The target is copper resistance protein NlpE from Fibrobacter.

Target sequence: MKYAYALTAMLCGFFVGCSEQKSEPLPDLPPVEIPADVYGFYSGQMPCDYCDRRIVDMDLLSDGTVLAVQTTVKGTAQVDTLRGTFVYADSIVKMDLSDKTVHWDFKRDKVGNLAYMKQGDVFRDADGMKAVMVRFYKKIKK

Starting minibinder sequence: SMADRVLDRFKRELKVQKDPKMRELIKRAIKFAEEGKIGPEIEEVLKETKKFFKENKKDMSVELQLDVEAFGMAMDEMLFHQRYLN

The two are predicted to dock like this:
């Protein structure tokens, strides 16, 4: 009699644990492999609301990290190193830099360059030109 | 150096570029970069590249438009690095 009650309580506890599993869909897709030609060195000018010119040099590494060097010019040049991570999905590179205080998005084009995005849209200047981060191939030793 | 990276890119682009005007502009940029003339000479090529784009955009394929934009930006990068980071 004593063991039958204790055994029933253990079984009820086990079934209660199993029944707590929510039916919310889990992401069941595997992580999308990033195409190898997304990694590399990119350089270009980005719009700057607080300076005259801004250039960004960025290295997208195979471990999903980014090393970016931003140079802003207003009278003199200021160089800042920004570090972080990126993800790639739907032809969009999304970056979180400088302890997630800087967020850059880029649309990857047909030739493998990255067009700067602003507020969800590909940026175009007053002449209709995109701010393109140009992809460079591996350095040739000299 | 950034100049070496940009020069390498120009040479790779020239190997596959078929547009006669773009080939002319790329060849001039390669010559000036190899001669170390990264200043007014490259700025002139850049101006001509932007003019080519503005005057001919409607008749360019999407691929050519992307190539012209990337070539112009690569020259801008070369000039910027020479002036501010050299």
């Amino acid at each position: 009699m004593k063991y039958a009650y204790a055994l029933t309580a253990m079984l009820c506890g086990f079934f209660v644990g199993c029944s707590e599993q929510k039916s919310e869909p889990l992401p069941d897709l595997p992580p999308v492999e990033i195409p190898a030609d997304v990694y590399g060195f990119y350089s270009g000018q980005m719009p700057c609301d607080y300076c005259d010119r801004r250039i960004v040099d960025m290295d997208l590494l195979s471990d999903g990290t980014v090393l970016a060097v931003q140079t802003t010019v207003k009278g003199t040049a200021q160089v800042d190193t920004l570090r972080g991570t990126f993800v790639y999905a739907d032809s969009i590179v999304k970056m979180d830099l400088s302890d997630k205080t800087v967020h850059w998005d880029f649309k990857r084009d047909k030739v493998g360059n990255l067009a700067y995005m602003k507020q969800g849209d590909v940026f175009r200047d007053a002449d209709g030109m995109k701010a393109v981060m140009v992809r460079f191939y591996k350095k040739i030793k000299k | 150096s950034m100049a070496d990276r940009v020069l390498d890119r120009f040479k790779r682009e020239l190997k596959v570029q078929k547009d006669p005007k773009m080939r002319e502009l790329i060849k001039r940029a390669i010559k000036f970069a190899e001669e170390g003339k990264i200043g007014p000479e490259i700025e002139e090529v850049l101006k001509e590249t932007k003019k080519f784009f503005k005057e001919n955009k409607k008749d360019m394929s999407v691929e050519l438009q992307l190539d012209v934009e990337a070539f112009g930006m690569a020259m801008d990068e070369m000039l910027f690095h020479q002036r501010y980071l050299n």

Every structure and binding outcome here comes from prediction, and none has been measured.

## Candidate 1: F80R

Which is predicted to bind more strongly, F80R or the starting design, our first baseline?

Result: The baseline, by far. On binder helix 4, Phe80 rests against target Arg53, Ile55, Thr71 and Val73. With arginine, the binder cannot be placed reliably, perhaps because a positive charge suits neither the mostly nonpolar patch nor Arg53.

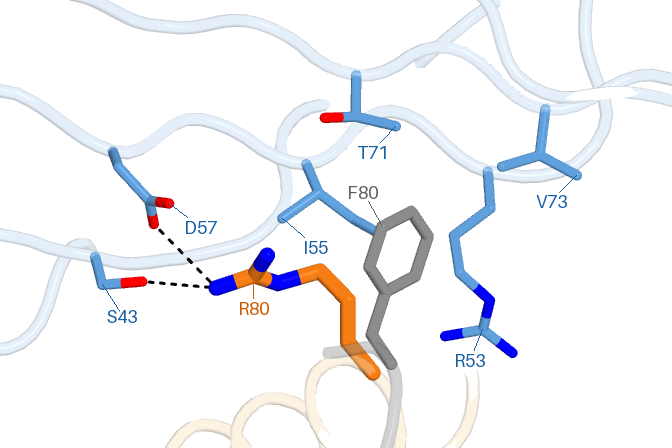
F80R, with the old side chain in gray, the new in orange, and target residues including Arg53, Ile55, Thr71 and Val73 in blue. The close-ups each come from a single predicted structure, whose polar contacts are dashed; the text counts only contacts that most of the models share.

## Candidate 2: V6F

What should V6F do to target engagement?

Result: Predicted engagement weakens. Val6, on binder helix 1, touches target Phe136. Phenylalanine leaves the binding arrangement uncertain, suggesting that a rigid ring fits poorly here.

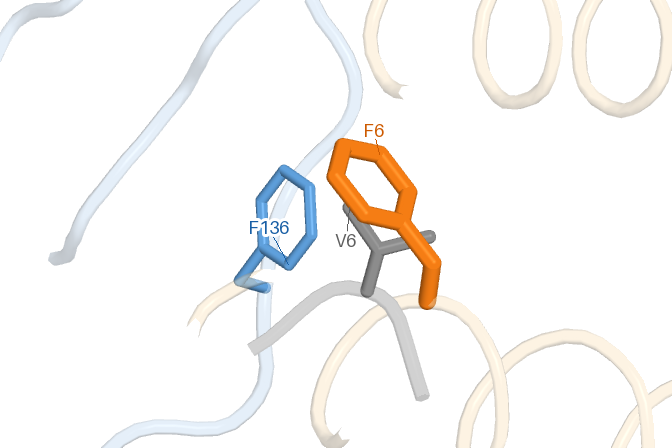
V6F beside target Phe136.

## Candidate 3: K57W

Would K57W strengthen the modelled grip?

Result: No, predicted binding stays roughly level, and the baseline stands. Lys57, on binder helix 3, only grazes target Gly128, and tryptophan finds no lasting contact, so little seems lost or gained.

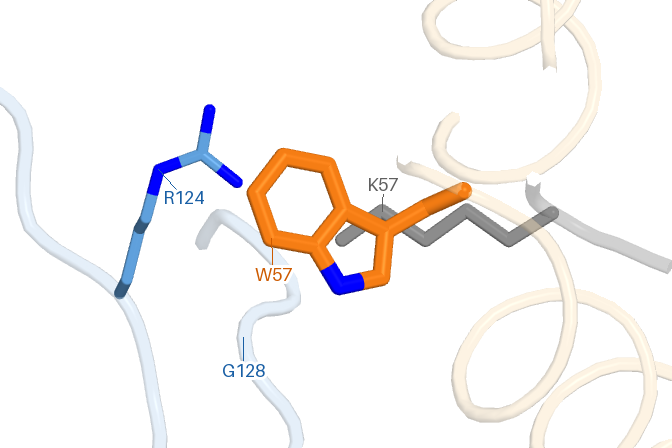
K57W with target Arg124 and Gly128.

## Candidate 4: F80H

Could F80H give a tighter predicted hold?

Result: No, the computed hold is far looser. No dependable arrangement replaces the packing of binder Phe80 around target Ile55 and Val73. Histidine is aromatic too, but may be too small and polar for this patch.

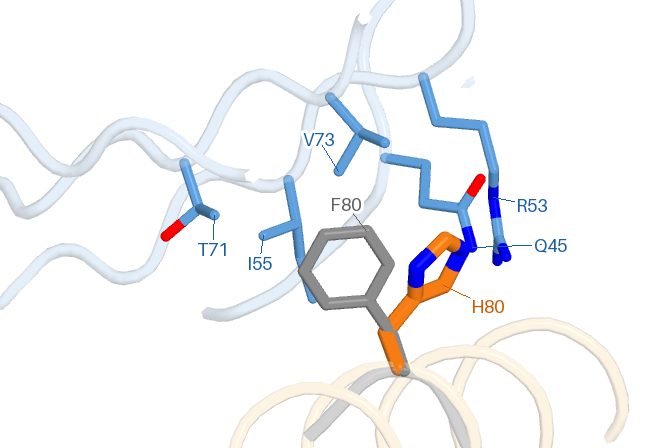
F80H, overlaid on the baseline's pose, with target Arg53, Ile55, Thr71 and Val73.

## Candidate 5: R9Y

How does R9Y rank against the baseline in predicted binding?

Result: The candidate is predicted to be stronger and becomes the baseline. Arg9, on binder helix 1, lies against target Val134 and Phe136 and hydrogen-bonds to the backbone of Arg135. Tyrosine gives up that bond but keeps the packing, and its ring plausibly suits these nonpolar neighbours better.

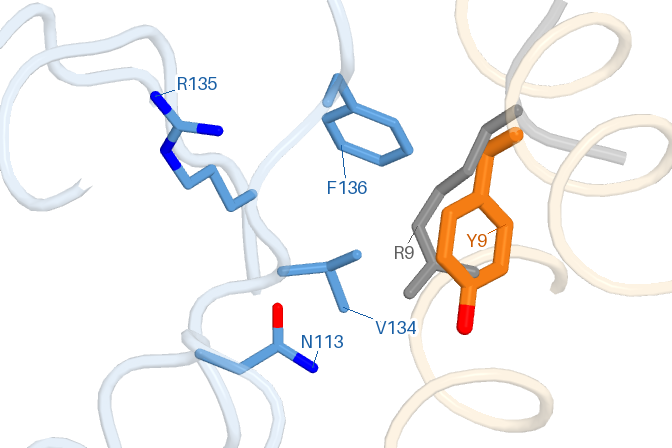
R9Y with target Val134, Arg135 and Phe136.

## Candidate 6: F53V

What consequence would you expect from F53V?

Result: Much weaker predicted engagement. Phe53, on binder helix 3, leans on target Met129, which valine seems too short to reach steadily. Binder Glu69 also loses Met129, and binder Met73 loses target Gly44 and Val134, so the ring may support the surrounding interface.

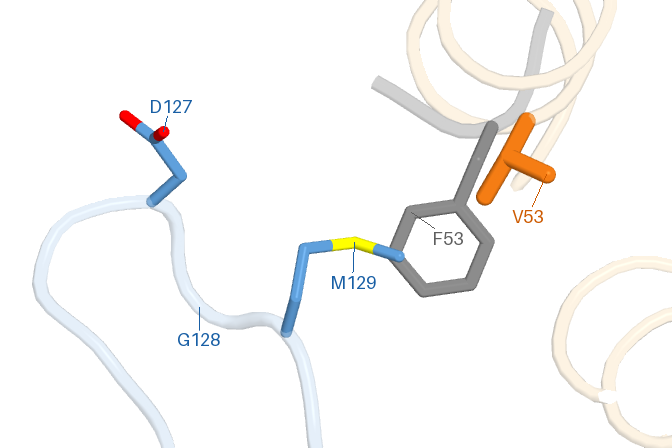
F53V with target Asp127, Gly128 and Met129.

## Candidate 7: E69Q

Would E69Q improve the computed grip?

Result: No, the predicted grip weakens sharply. Glu69, on binder helix 4, forms a salt bridge with target Arg124 and a hydrogen bond to the backbone of Lys130. Glutamine still touches target Met129 and Lys130 but makes neither bond, suggesting that the charge matters. Elsewhere, binder Asp76 gains a salt bridge to target Arg53, while binder Met73 loses target Gly44 and Val134.

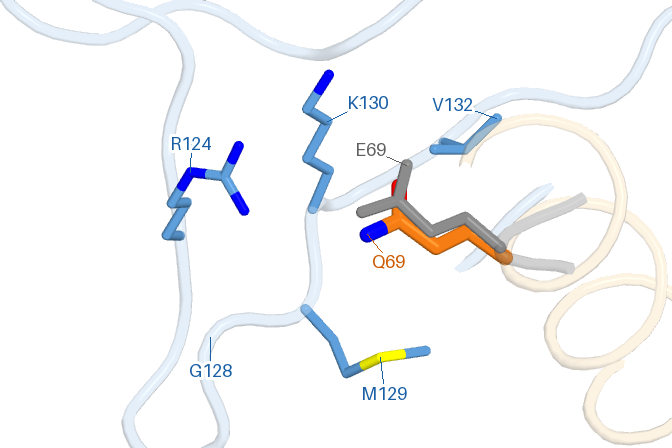
E69Q with target Arg124, Met129 and Lys130.

## Candidate 8: F80N

Could F80N tighten the modelled hold?

Result: No, a far looser hold is predicted. The binder's placement becomes uncertain, probably because small, polar asparagine cannot cover target Ile55 and Val73 as phenylalanine does.

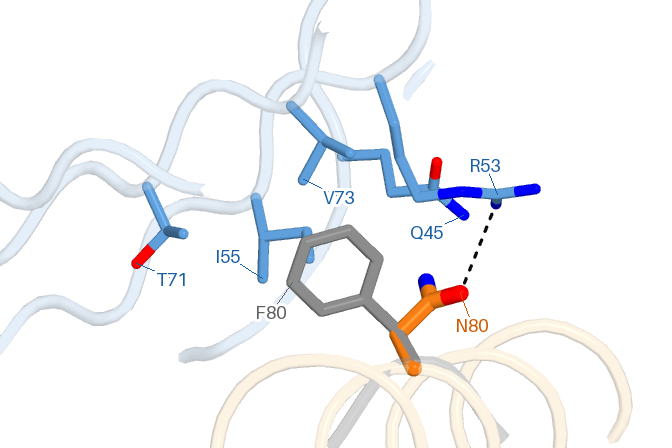
F80N with target Arg53, Ile55, Thr71 and Val73.

## Candidate 9: K54Y

Which has the stronger predicted binding, K54Y or the baseline?

Result: The baseline. Lys54, on binder helix 3, forms a salt bridge with target Asp127. Tyrosine exchanges it for contact with target Met129, apparently a poor trade.

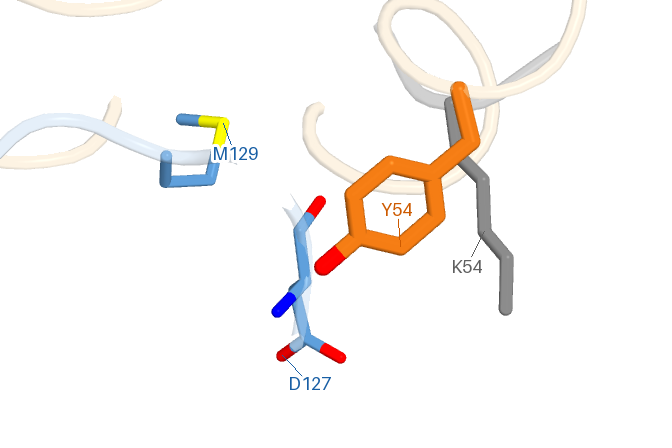
K54Y with target Asp127 and Met129.

## Candidate 10: E69F

How is E69F likely to affect engagement?

Result: Computed engagement falls steeply. No reliable complex emerges, and phenylalanine's side chain cannot supply the bonds that binder Glu69 makes to target Arg124 and the Lys130 backbone, a likely reason for the drop.

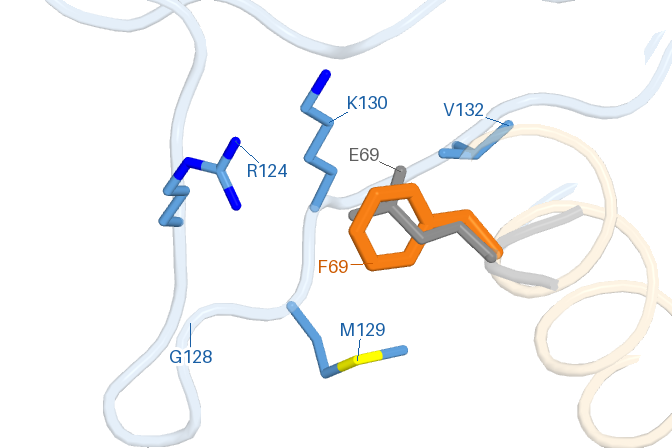
E69F with target Arg124, Met129 and Lys130.

## Candidate 11: F53Y

Would F53Y firm up the predicted grip?

Result: No, the modelled grip weakens, though less than with valine. Tyrosine keeps binder Phe53's contact with target Met129, while binder Lys57 comes near the similarly charged target Arg124. That repulsion, or the cost of accommodating a hydroxyl, may be responsible.

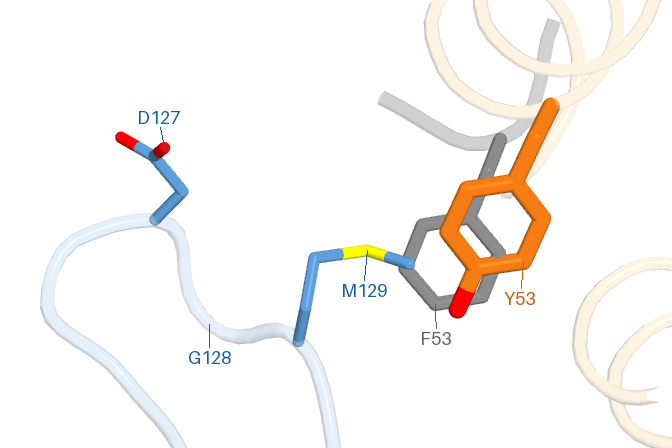
F53Y with target Asp127, Gly128 and Met129.

## Candidate 12: V6K

Could V6K make the computed hold tighter?

Result: No, the predicted hold stays similar, and the baseline keeps Val6. Lysine also touches target Phe136, perhaps flexing where phenylalanine cannot. Changes elsewhere may cancel out: for example, binder Asp76 gains a hydrogen bond to target Gln45, while binder Met2 loses target Phe41.

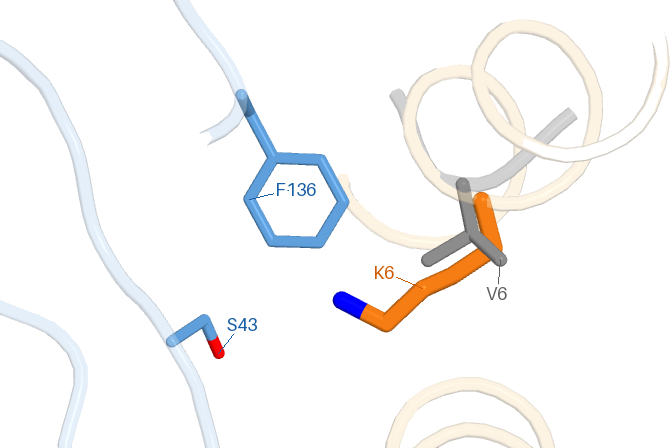
V6K with target Ser43 and Phe136.

## Candidate 13: A74F

Between A74F and the baseline, which is expected to bind more strongly?

Result: The baseline. Ala74, on binder helix 4, touches target Phe136. Phenylalanine reaches target Val134 as well, but binder Val6 and Tyr9 lose Phe136, and binder Met2 loses target Phe41. The added bulk seems to displace helix 1.

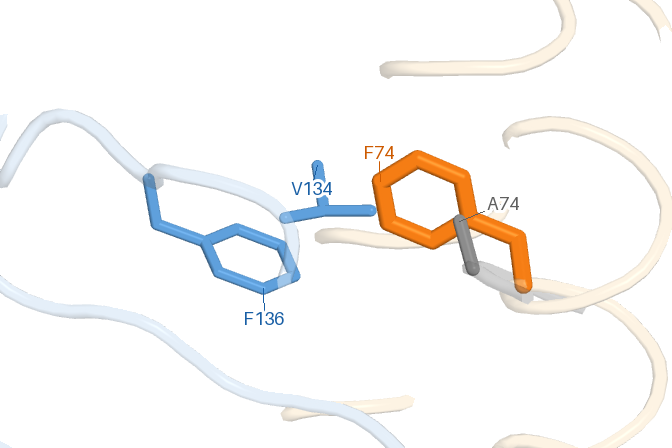
A74F with target Val134 and Phe136.

## Candidate 14: E69W

What do you predict for engagement with E69W?

Result: Modelled engagement is far weaker. The binder has no trustworthy placement on the target. Like glutamine and phenylalanine, tryptophan lacks the charge that pairs binder Glu69 with target Arg124, reinforcing the case for an acid here.

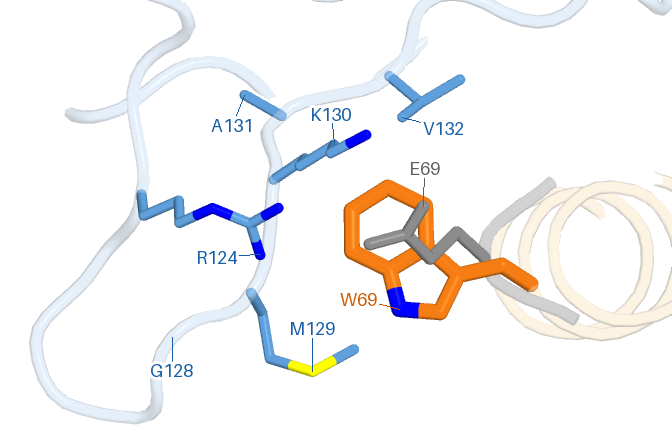
E69W with target Arg124, Met129 and Lys130.

## Candidate 15: D67R

Would D67R strengthen the predicted grip?

Result: Yes, computed binding strengthens greatly, and D67R joins R9Y in the baseline. Asp67, on binder helix 4, only brushes target Val111, whereas arginine settles against it, and binder Tyr84 picks up contact with target Ala77. Arginine's longer hydrocarbon stem may suit valine, though these modest changes hardly explain so large a gain.

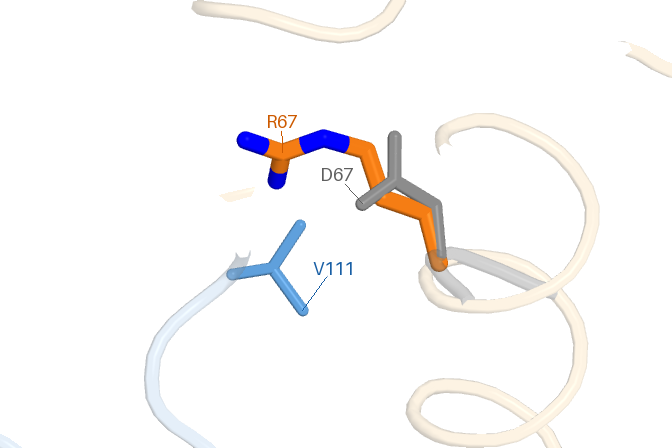
D67R beside target Val111.

## Candidate 16: E77V

Could E77V give a tighter modelled hold?

Result: Yes, a much tighter hold is predicted, and the baseline takes on this substitution. Glu77, on binder helix 4, hydrogen-bonds to target Ser43 and the backbone of Gly44 and Gln45, but sits near negatively charged target Asp57. Valine loses those bonds while still touching target Ser43 and Ile55, and binder Phe80 gains contact with target Arg54. Relief from repulsion probably outweighs the losses, even though binder Arg83 now approaches positively charged target Arg53.

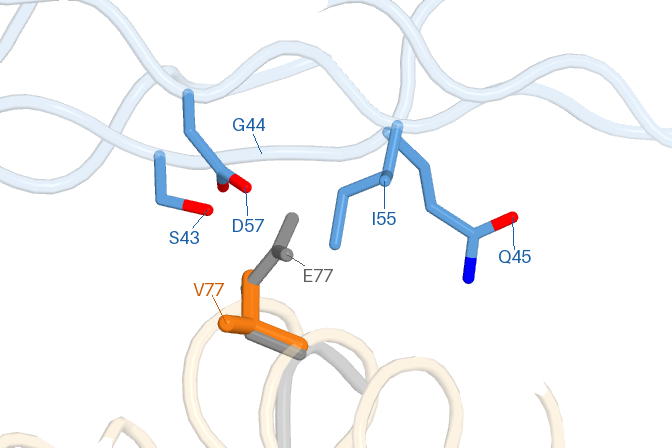
E77V with target Ser43, Gly44, Gln45, Ile55 and Asp57.

## Candidate 17: F80L

Which ranks higher in predicted binding, F80L or the baseline?

Result: Neither; they look equivalent, so binder Phe80 stays. Leucine retains target Arg53 and Ile55 and adds Gln45, while losing Arg54, Thr71 and Val73. A sizeable nonpolar side chain may be enough here, although arginine, histidine and asparagine are compared with earlier baselines.

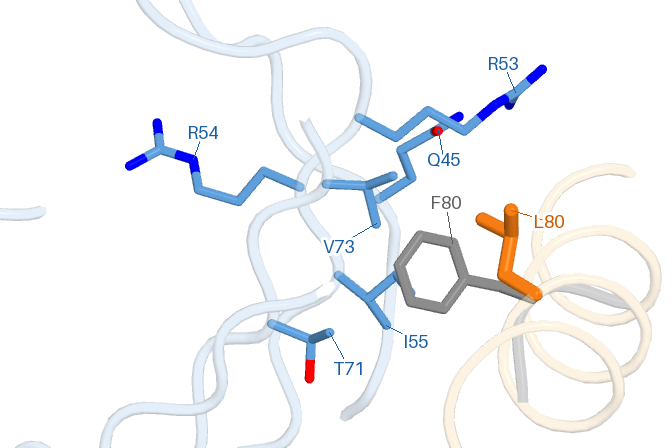
F80L with target Gln45, Arg53, Arg54, Ile55, Thr71 and Val73.

## What the predictions favor

The best design carries R9Y+D67R+E77V and is predicted to bind far more strongly than the start.

Final sequence: SMADRVLDYFKRELKVQKDPKMRELIKRAIKFAEEGKIGPEIEEVLKETKKFFKENKKDMSVELQLRVEAFGMAMDVMLFHQRYLN

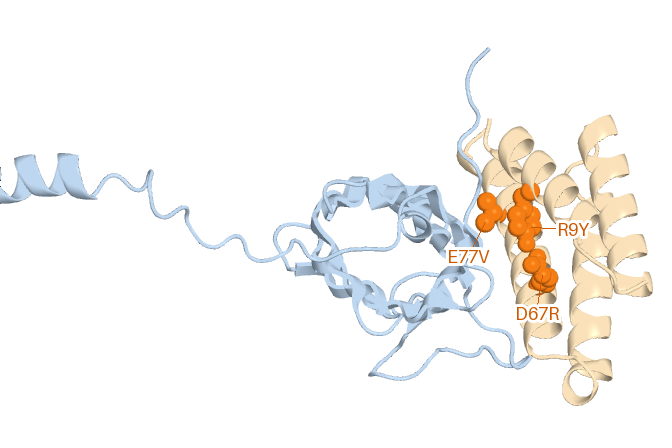
The final complex, with the target pale blue, the binder pale orange and the substituted side chains as orange spheres.

Binder helix 4 carries most of the interface. The predictions favor glutamate at 69 to pair with target Arg124, arginine at 67 against target Val111, nonpolar valine at 77 by target Ser43 and Ile55, and phenylalanine or leucine at 80. On binder helix 1, they favor tyrosine at 9 against target Val134 and Phe136. On helix 3, they favor phenylalanine at 53 against target Met129, and lysine over tyrosine at 54.

In the binder, the predictions argue against polar or charged side chains at 80, losing the acid at 69, and keeping one at 77 near target Asp57. They also disfavor replacing the ring at 53 with valine or tyrosine, and crowding target Phe136 with phenylalanine at binder position 6 or 74.